Target, a nickel transport protein from Kryptobacter tengchongensis: MRVKFKKVLNQRLEIILFKNPFSLKIGDEVEAQVLFEGKPLVNKTVMLYSLVQGKVFEQDVKTDKNGVAKFKINNSGFHLIRLVHLRRCEKCSDADWESFWASFSFEIQQR

Starting binder, a 124-residue nanobody (VHH): QVQLVESGGGLVQAGGSLKVSCAASGRTSSFDIMAWFRQAPGKEREFVSGILDVGFGFYADSVKGRFTISRDNTKNTVSLQMDSLKPEDTAVYYCAAQDRFSSDLRRPESYDYWGQGTQVTVSS

Structure prediction before any mutation:
């Protein structure tokens, strides 16, 4: 039996950085808070991807009790924080699950 | 179900420009990553350019500064503007897509969906 999913296009899932990402350097920690409908998502896996000439490096981190994931900056270049949150939708006629998508991108300058 | 269809290929003189496009059907959601590969006769399929759903594009060294990748997530399309074309750009151009970040986005094996290709021919 297939379970139906739909992607929710309203941005009820948010990623908030506490620091200006333009000030980040290799070796720094970046903290990202994840909110769903204004409330912290606790114990949720969040991914940080970095791309160096098409090669992908990934850190997976779980949020703490305040919805905060902490990532170490290991590379210069493009960085992407991402997660998907699934919620069961009992009232939807067209799906059993709703998916919510959030991304936050930034670039770490070479020294 | 999911289908990628390329268009816009053709014959152009060296130094000219051409735009190829790829439309996805069979789903409403955008792909995490879309890319262009090309294959010339007698050669292996090679990476040309890729683009993330957030709009970050990346390129093979051989095309940097000449090619520009773009996408429209609402129409589920990706395009490649090819300027300053050279005869060595002659190839079948393939659209590719995937829904996850694999370890190397320049490898064909990282992509789950493929189009049938469109021929680009650059005459001297």
């Amino acid at each position: 039996m297939r379970v139906k999913f739909k992607k929710v296009l309203n941005q009820r899932l948010e990623i908030i950085l506490f620091k200006n990402p333009f000030s980040l350097k290799i070796g720094d920690e970046v903290e990202a808070q994840v909110l769903f409908e204004g409330k912290p998502l606790v114990n949720k896996t969040v991914m940080l991807y970095s791309l160096v000439q098409g090669k992908v490096f990934e850190q997976d981190v779980k949020t703490d009790k305040n919805g905060v994931a902490k990532f170490k900056i290991n590379n210069s270049g493009f960085h992407l924080i991402r997660l998907v949150h699934l919620r069961r939708c009992e009232k939807c006629s067209d799906a059993d699950w709703e998916s919510f998508w959030a991304s936050f991108s930034f670039e770490i300058q070479q020294r | 179900q999911v289908q990628l269809v390329e268009s816009g290929g053709g014959l152009v003189q060296a130094g000219g420009s051409l735009k190829v496009s790829c439309a996805a059907s069979g789903r409403t959601s955008s792909f995490d990553i879309m890319a262009w590969f090309r294959q010339a006769p007698g050669k292996e399929r090679e990476f040309v350019s890729g683009i993330l759903d957030v709009g970050f594009g990346f390129y093979a060294d051989s095309v940097k500064g000449r090619f520009t990748i773009s996408r429209d997530n609402t129409k589920n399309t990706v395009s490649l503007q090819m300027d300053s074309l050279k005869p060595e750009d002659t190839a079948v151009y393939y659209c590719a897509a995937q829904d996850r970040f694999s370890s190397d986005l320049r490898r064909p094996e990282s992509y789950d969906y493929w189009g049938q290709g469109t021929q680009v021919t650059v005459s001297s």

The site lies mostly on target strands, where Y49, L51, V56, F78 and L80 offer a largely hydrophobic surface alongside the charged K55 and R82 and a loop holding Q53 and G54. The binder's CDR2 packs against L51, F78 and L80, its CDR3 makes backbone hydrogen bonds to G54 and V56, and acidic side chains from CDR1 and CDR2 pair with R82. Numbering is sequential along each chain and follows no antibody scheme. All structures and outcomes here are computed predictions, not measurements.

Trial 1 changes the binder's F to I at position 56 and D to E at position 104, and scores far below the starting design. Binder F56 lay against target L51 and F78, and binder D104 formed a salt bridge with target K55. The variant has no reliable pose, and the two effects cannot be separated.

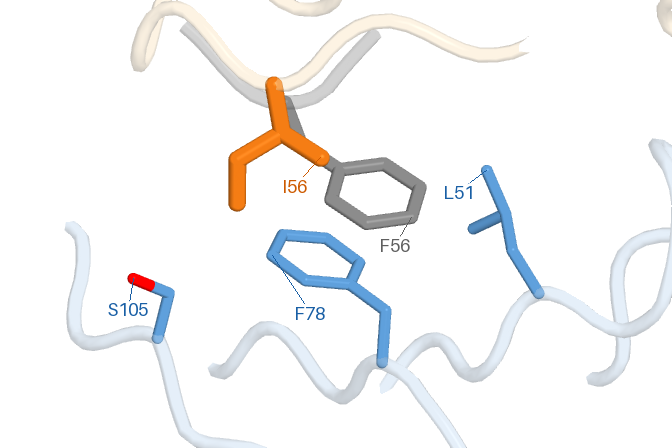
F to I at position 56, overlaid on the earlier pose, with the old side chain gray, the new one orange and target L51, F78 and S105 blue. Only one of the repeated predictions is pictured each time, with dashes for its possible hydrogen bonds; the text counts only contacts that most of the models share.

Trial 2 combines D to L at position 53, V to M at 54, F to L at 56 and D to R at 104. It too scores far below the start and cannot be placed with confidence. Removing the acids that paired with target R82 and K55 is a plausible cost, though the packing on L51, F78 and L80 may also suffer.

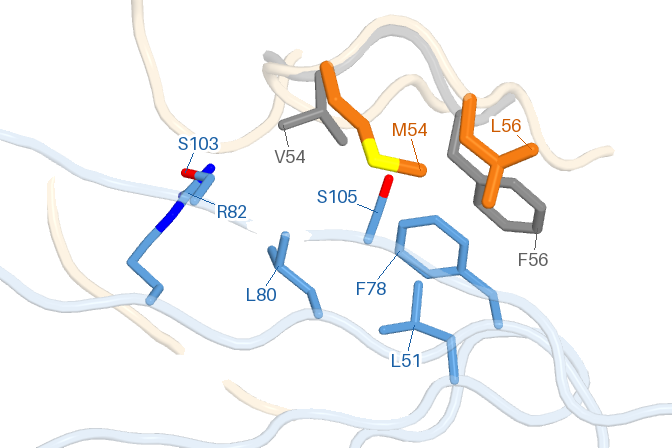
V to M at position 54 and F to L at 56, overlaid on the earlier pose near target L51, F78, L80 and R82.

Trial 3, L to Y at position 105, scores far below the start. The leucine rested on target L51 and V56 while its backbone bonded to G54. No dependable pose emerges, but tyrosine may be too bulky to allow that close backbone approach.

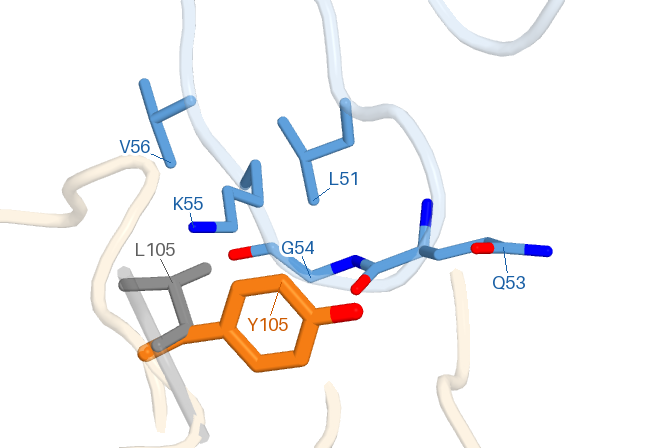
L to Y at position 105, overlaid on the earlier pose beside target L51, G54 and V56.

Trial 4, L to F at position 105, scores below the start, again with an uncertain pose. The drop is smaller than with tyrosine, suggesting that a ring fits poorly here and a hydroxyl adds to the penalty.

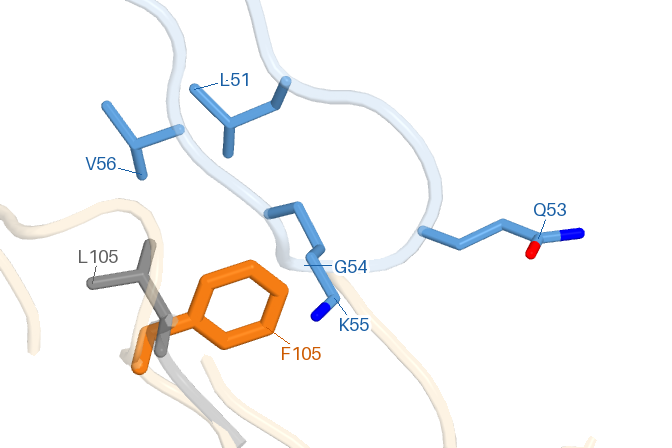
L to F at position 105, overlaid on the earlier pose beside target L51, G54 and V56.

Trial 5 makes four CDR3 mutations: F to L at position 101, D to Y at 104, L to I at 105 and R to N at 106. It scores below the start. The original residues touched target Y49, L51, L80 and the stretch from Q53 to V56. Without a trustworthy new pose, the contacts cannot say which change matters.

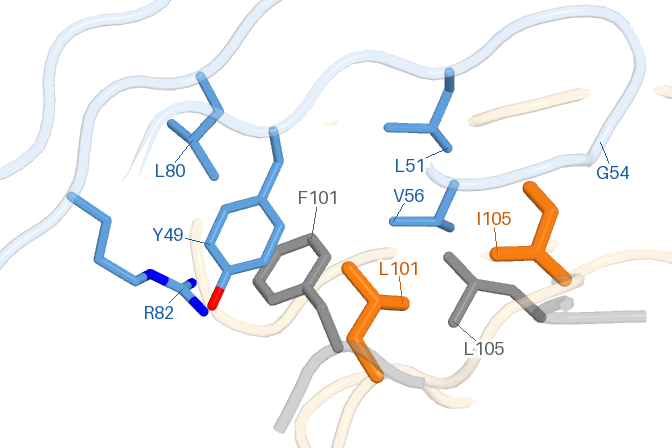
F to L at position 101 and L to I at 105, with target Y49, L51, V56 and L80.

Trial 6 brings V to Y at position 54, F to Y at 56, S to E at 103 and R to Y at 106, and scores far below the start. These positions met the target's hydrophobic patch and the backbone of its Q53 and V56. Added bulk may disturb that fit, but the complex is too uncertain to show it.

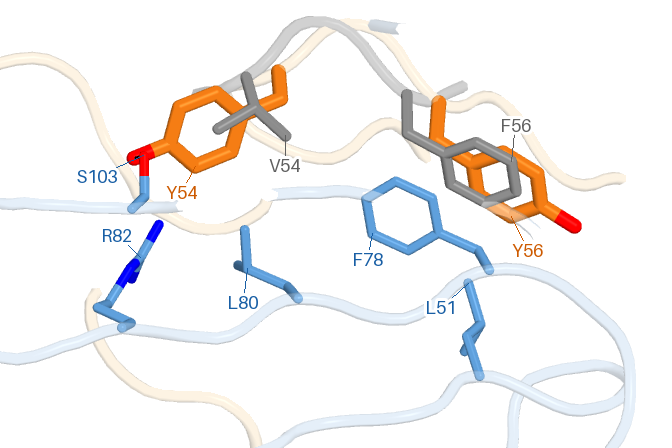
V to Y at position 54 and F to Y at 56, with target L51, F78 and L80.

Trial 7 takes F to Y at position 56 alone and scores above the start, becoming the current lead. Tyrosine keeps the ring's packing against target L51 and F78, and no new contact explains the gain. A helpful mutation can evidently sit within a losing set such as trial 6.

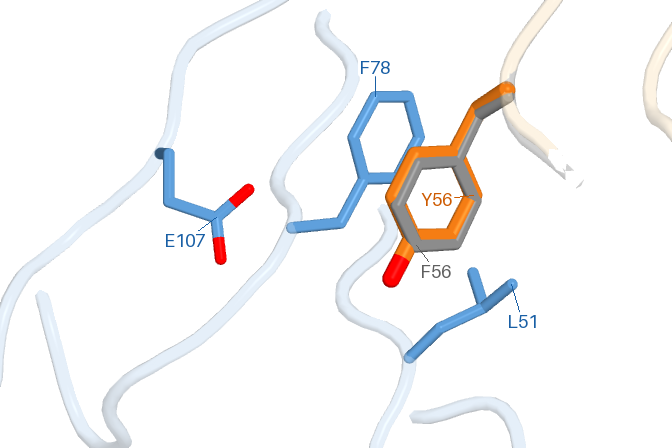
F to Y at position 56, with target L51, F78 and E107.

Trial 8 pairs D to Y at position 53 with Y to R at 56 and scores far below the current lead. It gives up an acid paired with target R82 and a ring lying on L51 and F78. Either loss could explain why no clear pose is found.

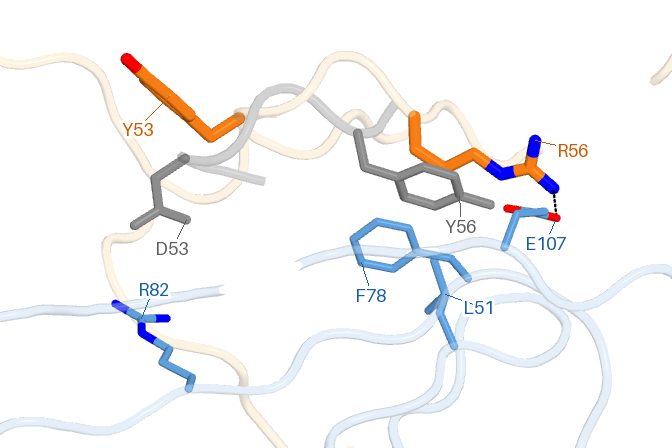
D to Y at position 53 and Y to R at 56, with target L51, F78 and R82.

In trial 9, V to Y at position 54 scores far below the current lead. Valine sat against target L80, whereas the variant has no settled placement. The space probably suits a small side chain, which may also account for part of trial 6.

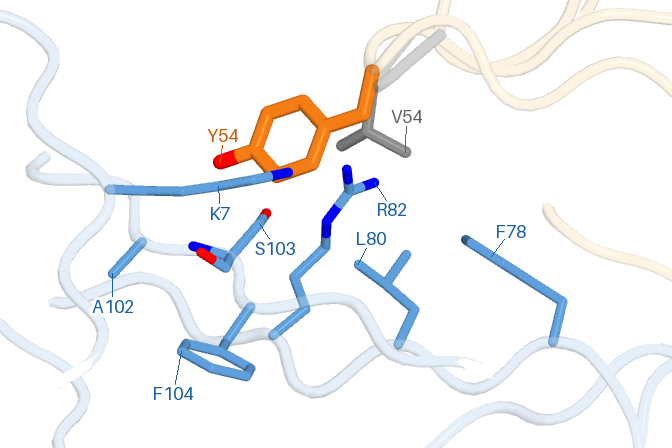
V to Y at position 54, overlaid on the earlier pose near target F78, L80 and R82.

Trial 10, Y to M at position 56 with S to Q at 103, scores below the current lead. Methionine still reaches target L51 and F78, and glutamine keeps the backbone bond to target V56. However, binder L52 loses contact with target L51, hinting that the ring supports the packing around it.

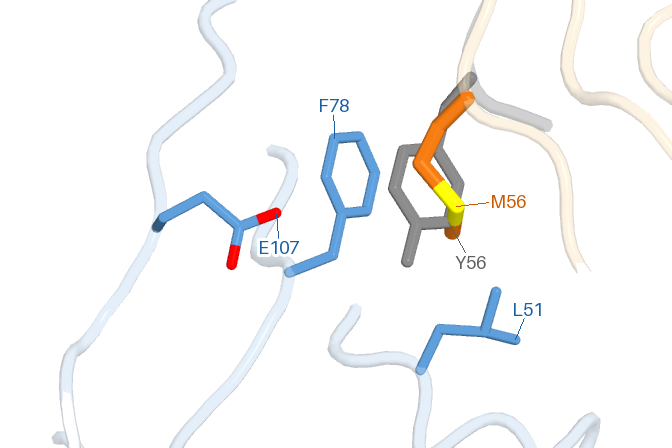
Y to M at position 56, with target L51, F78 and E107.

Trial 11 changes Y to I at position 56 and R to L at 106, scoring far below the current lead with no reliable pose. Gone are the ring on target L51 and F78 and the arginine that bonded to the backbone of target Q53. As in trial 1, isoleucine is suspect but not tested alone.

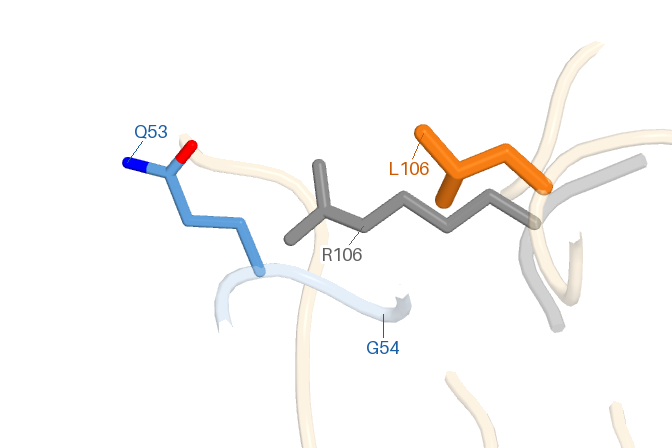
R to L at position 106, overlaid on the earlier pose beside target Q53 and G54.

Trial 12 combines D to S at position 32, L to Q at 52, F to Y at 58 and R to S at 106. The result scores far below the current lead, and its placement is uncertain. Binder L52 and F58 both covered target L51, so added polarity there is one possible cause.

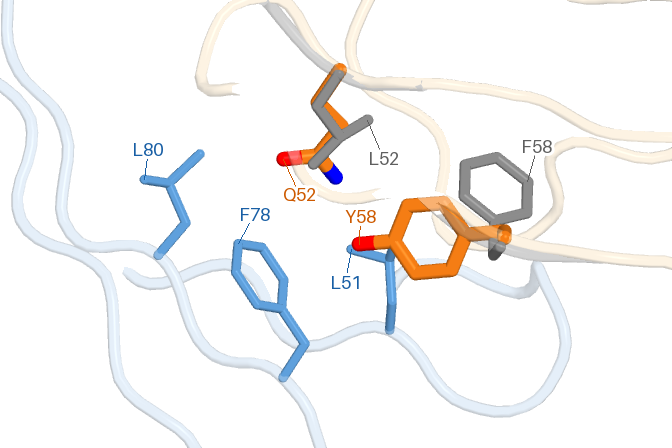
L to Q at position 52 and F to Y at 58, overlaid on the earlier pose near target L51, F78 and L80.

Trial 13, L to Q at position 105, scores below the current lead. The backbone bond to target G54 survives and binder D104 gains packing against target K55, but the leucine's contacts with target L51 and V56 vanish. That hydrophobic contact appears to matter in its own right.

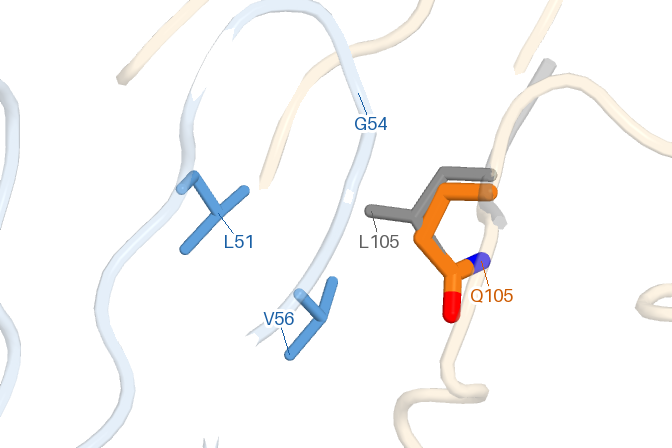
L to Q at position 105, with target L51, G54 and V56.

Trial 14, Y to Q at position 56 with S to L at 102, scores far below the current lead. Glutamine retains target F78, but both it and binder L52 lose target L51. Position 102 only grazes target V56 before and after, making the missing ring the likelier cause.

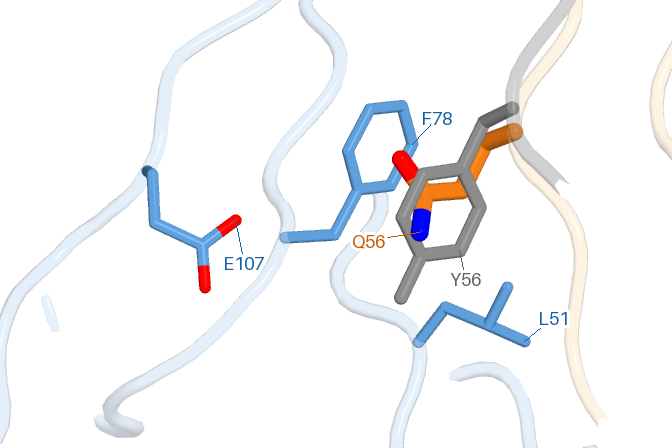
Y to Q at position 56, with target L51, F78 and E107.

Trial 15, S to D at position 103, scores about level with the current lead and is not kept. The hydrogen bond to target V56 persists, and because it runs between backbones, the side chain probably matters little.

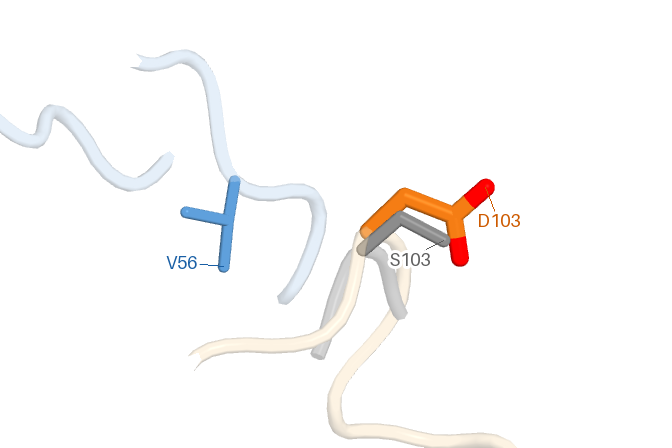
S to D at position 103, with target V56.

Trial 16 joins I to V at position 33 with F to I at 101. It scores above the current lead, and both are carried forward. Position 101 stays on target Y49 and trades L80 for V56, while position 33 has no steady target contact either way. The branched side chain may fit better, though an indirect effect from position 33 is also possible.

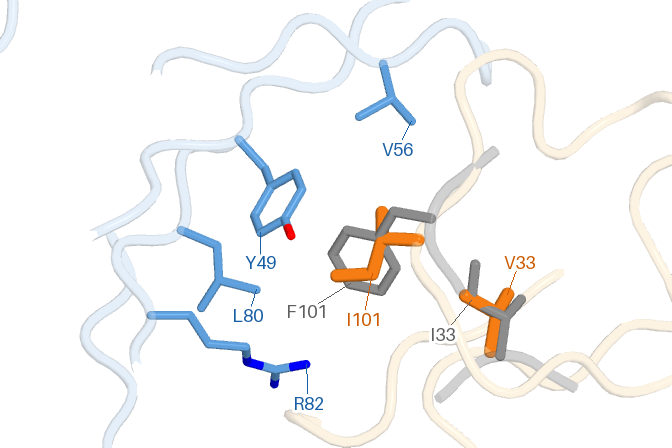
F to I at position 101 and I to V at 33, with target Y49, V56, L80 and R82.

Trial 17 makes D to Q at position 32, S to G at both 102 and 103, and R to T at 106. It scores above the current lead and replaces it. Binder Q32 exchanges a salt bridge with target R82 for a hydrogen bond and adds packing on target W101. Binder G103 keeps the backbone bond to target V56, which G102 only brushes. Binder T106 makes just glancing contact with target Q53 and G54, and binder D104 loses its salt bridge to target K55. The new packing or glycine's backbone freedom may outweigh these losses, but no mutation is isolated.

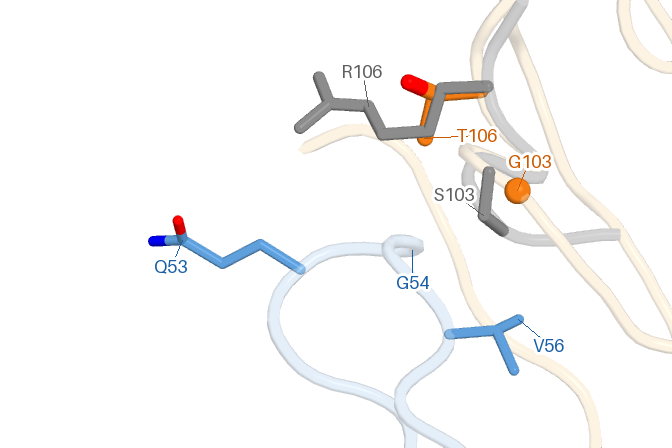
S to G at position 103 and R to T at 106, with target Q53, G54 and V56.

The best design carries the mutations of trials 7, 16 and 17, scores far above the start and has a confidently predicted interface: QVQLVESGGGLVQAGGSLKVSCAASGRTSSFQVMAWFRQAPGKEREFVSGILDVGYGFYADSVKGRFTISRDNTKNTVSLQMDSLKPEDTAVYYCAAQDRIGGDLTRPESYDYWGQGTQVTVSS

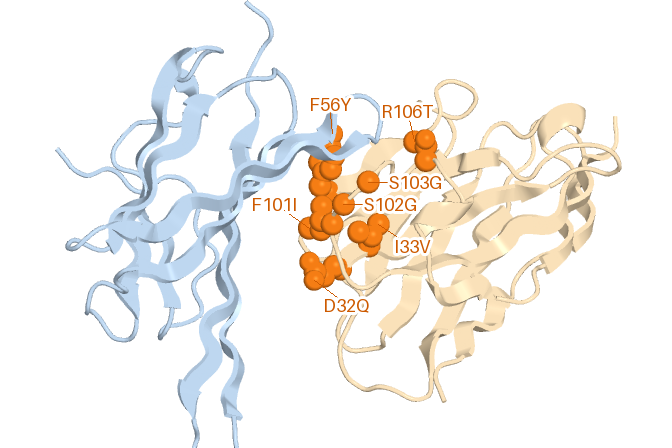
The final complex, with the target pale blue, the binder pale orange and side chains that differ from the start as orange spheres.

The predictions favor a binder that covers the target's hydrophobic patch with closely fitted side chains. In CDR2, that means an aromatic residue at position 56, preferably tyrosine, over target L51 and F78, supported by binder L52 and F58, and a small valine at position 54 against target L80. In CDR3, they favor leucine at 105 and backbone hydrogen bonds from positions 103 and 105 to target V56 and G54. Isoleucine at 101 and glycines at 102 and 103 are favored as parts of combinations. Target R82 is met by polar partners, binder D53 and Q32, while the salt bridge to target K55 and the arginine at binder position 106 appear dispensable. The changes to avoid are tyrosine at binder position 54, aromatic rings or glutamine at 105, and probably any loss of the ring at 56.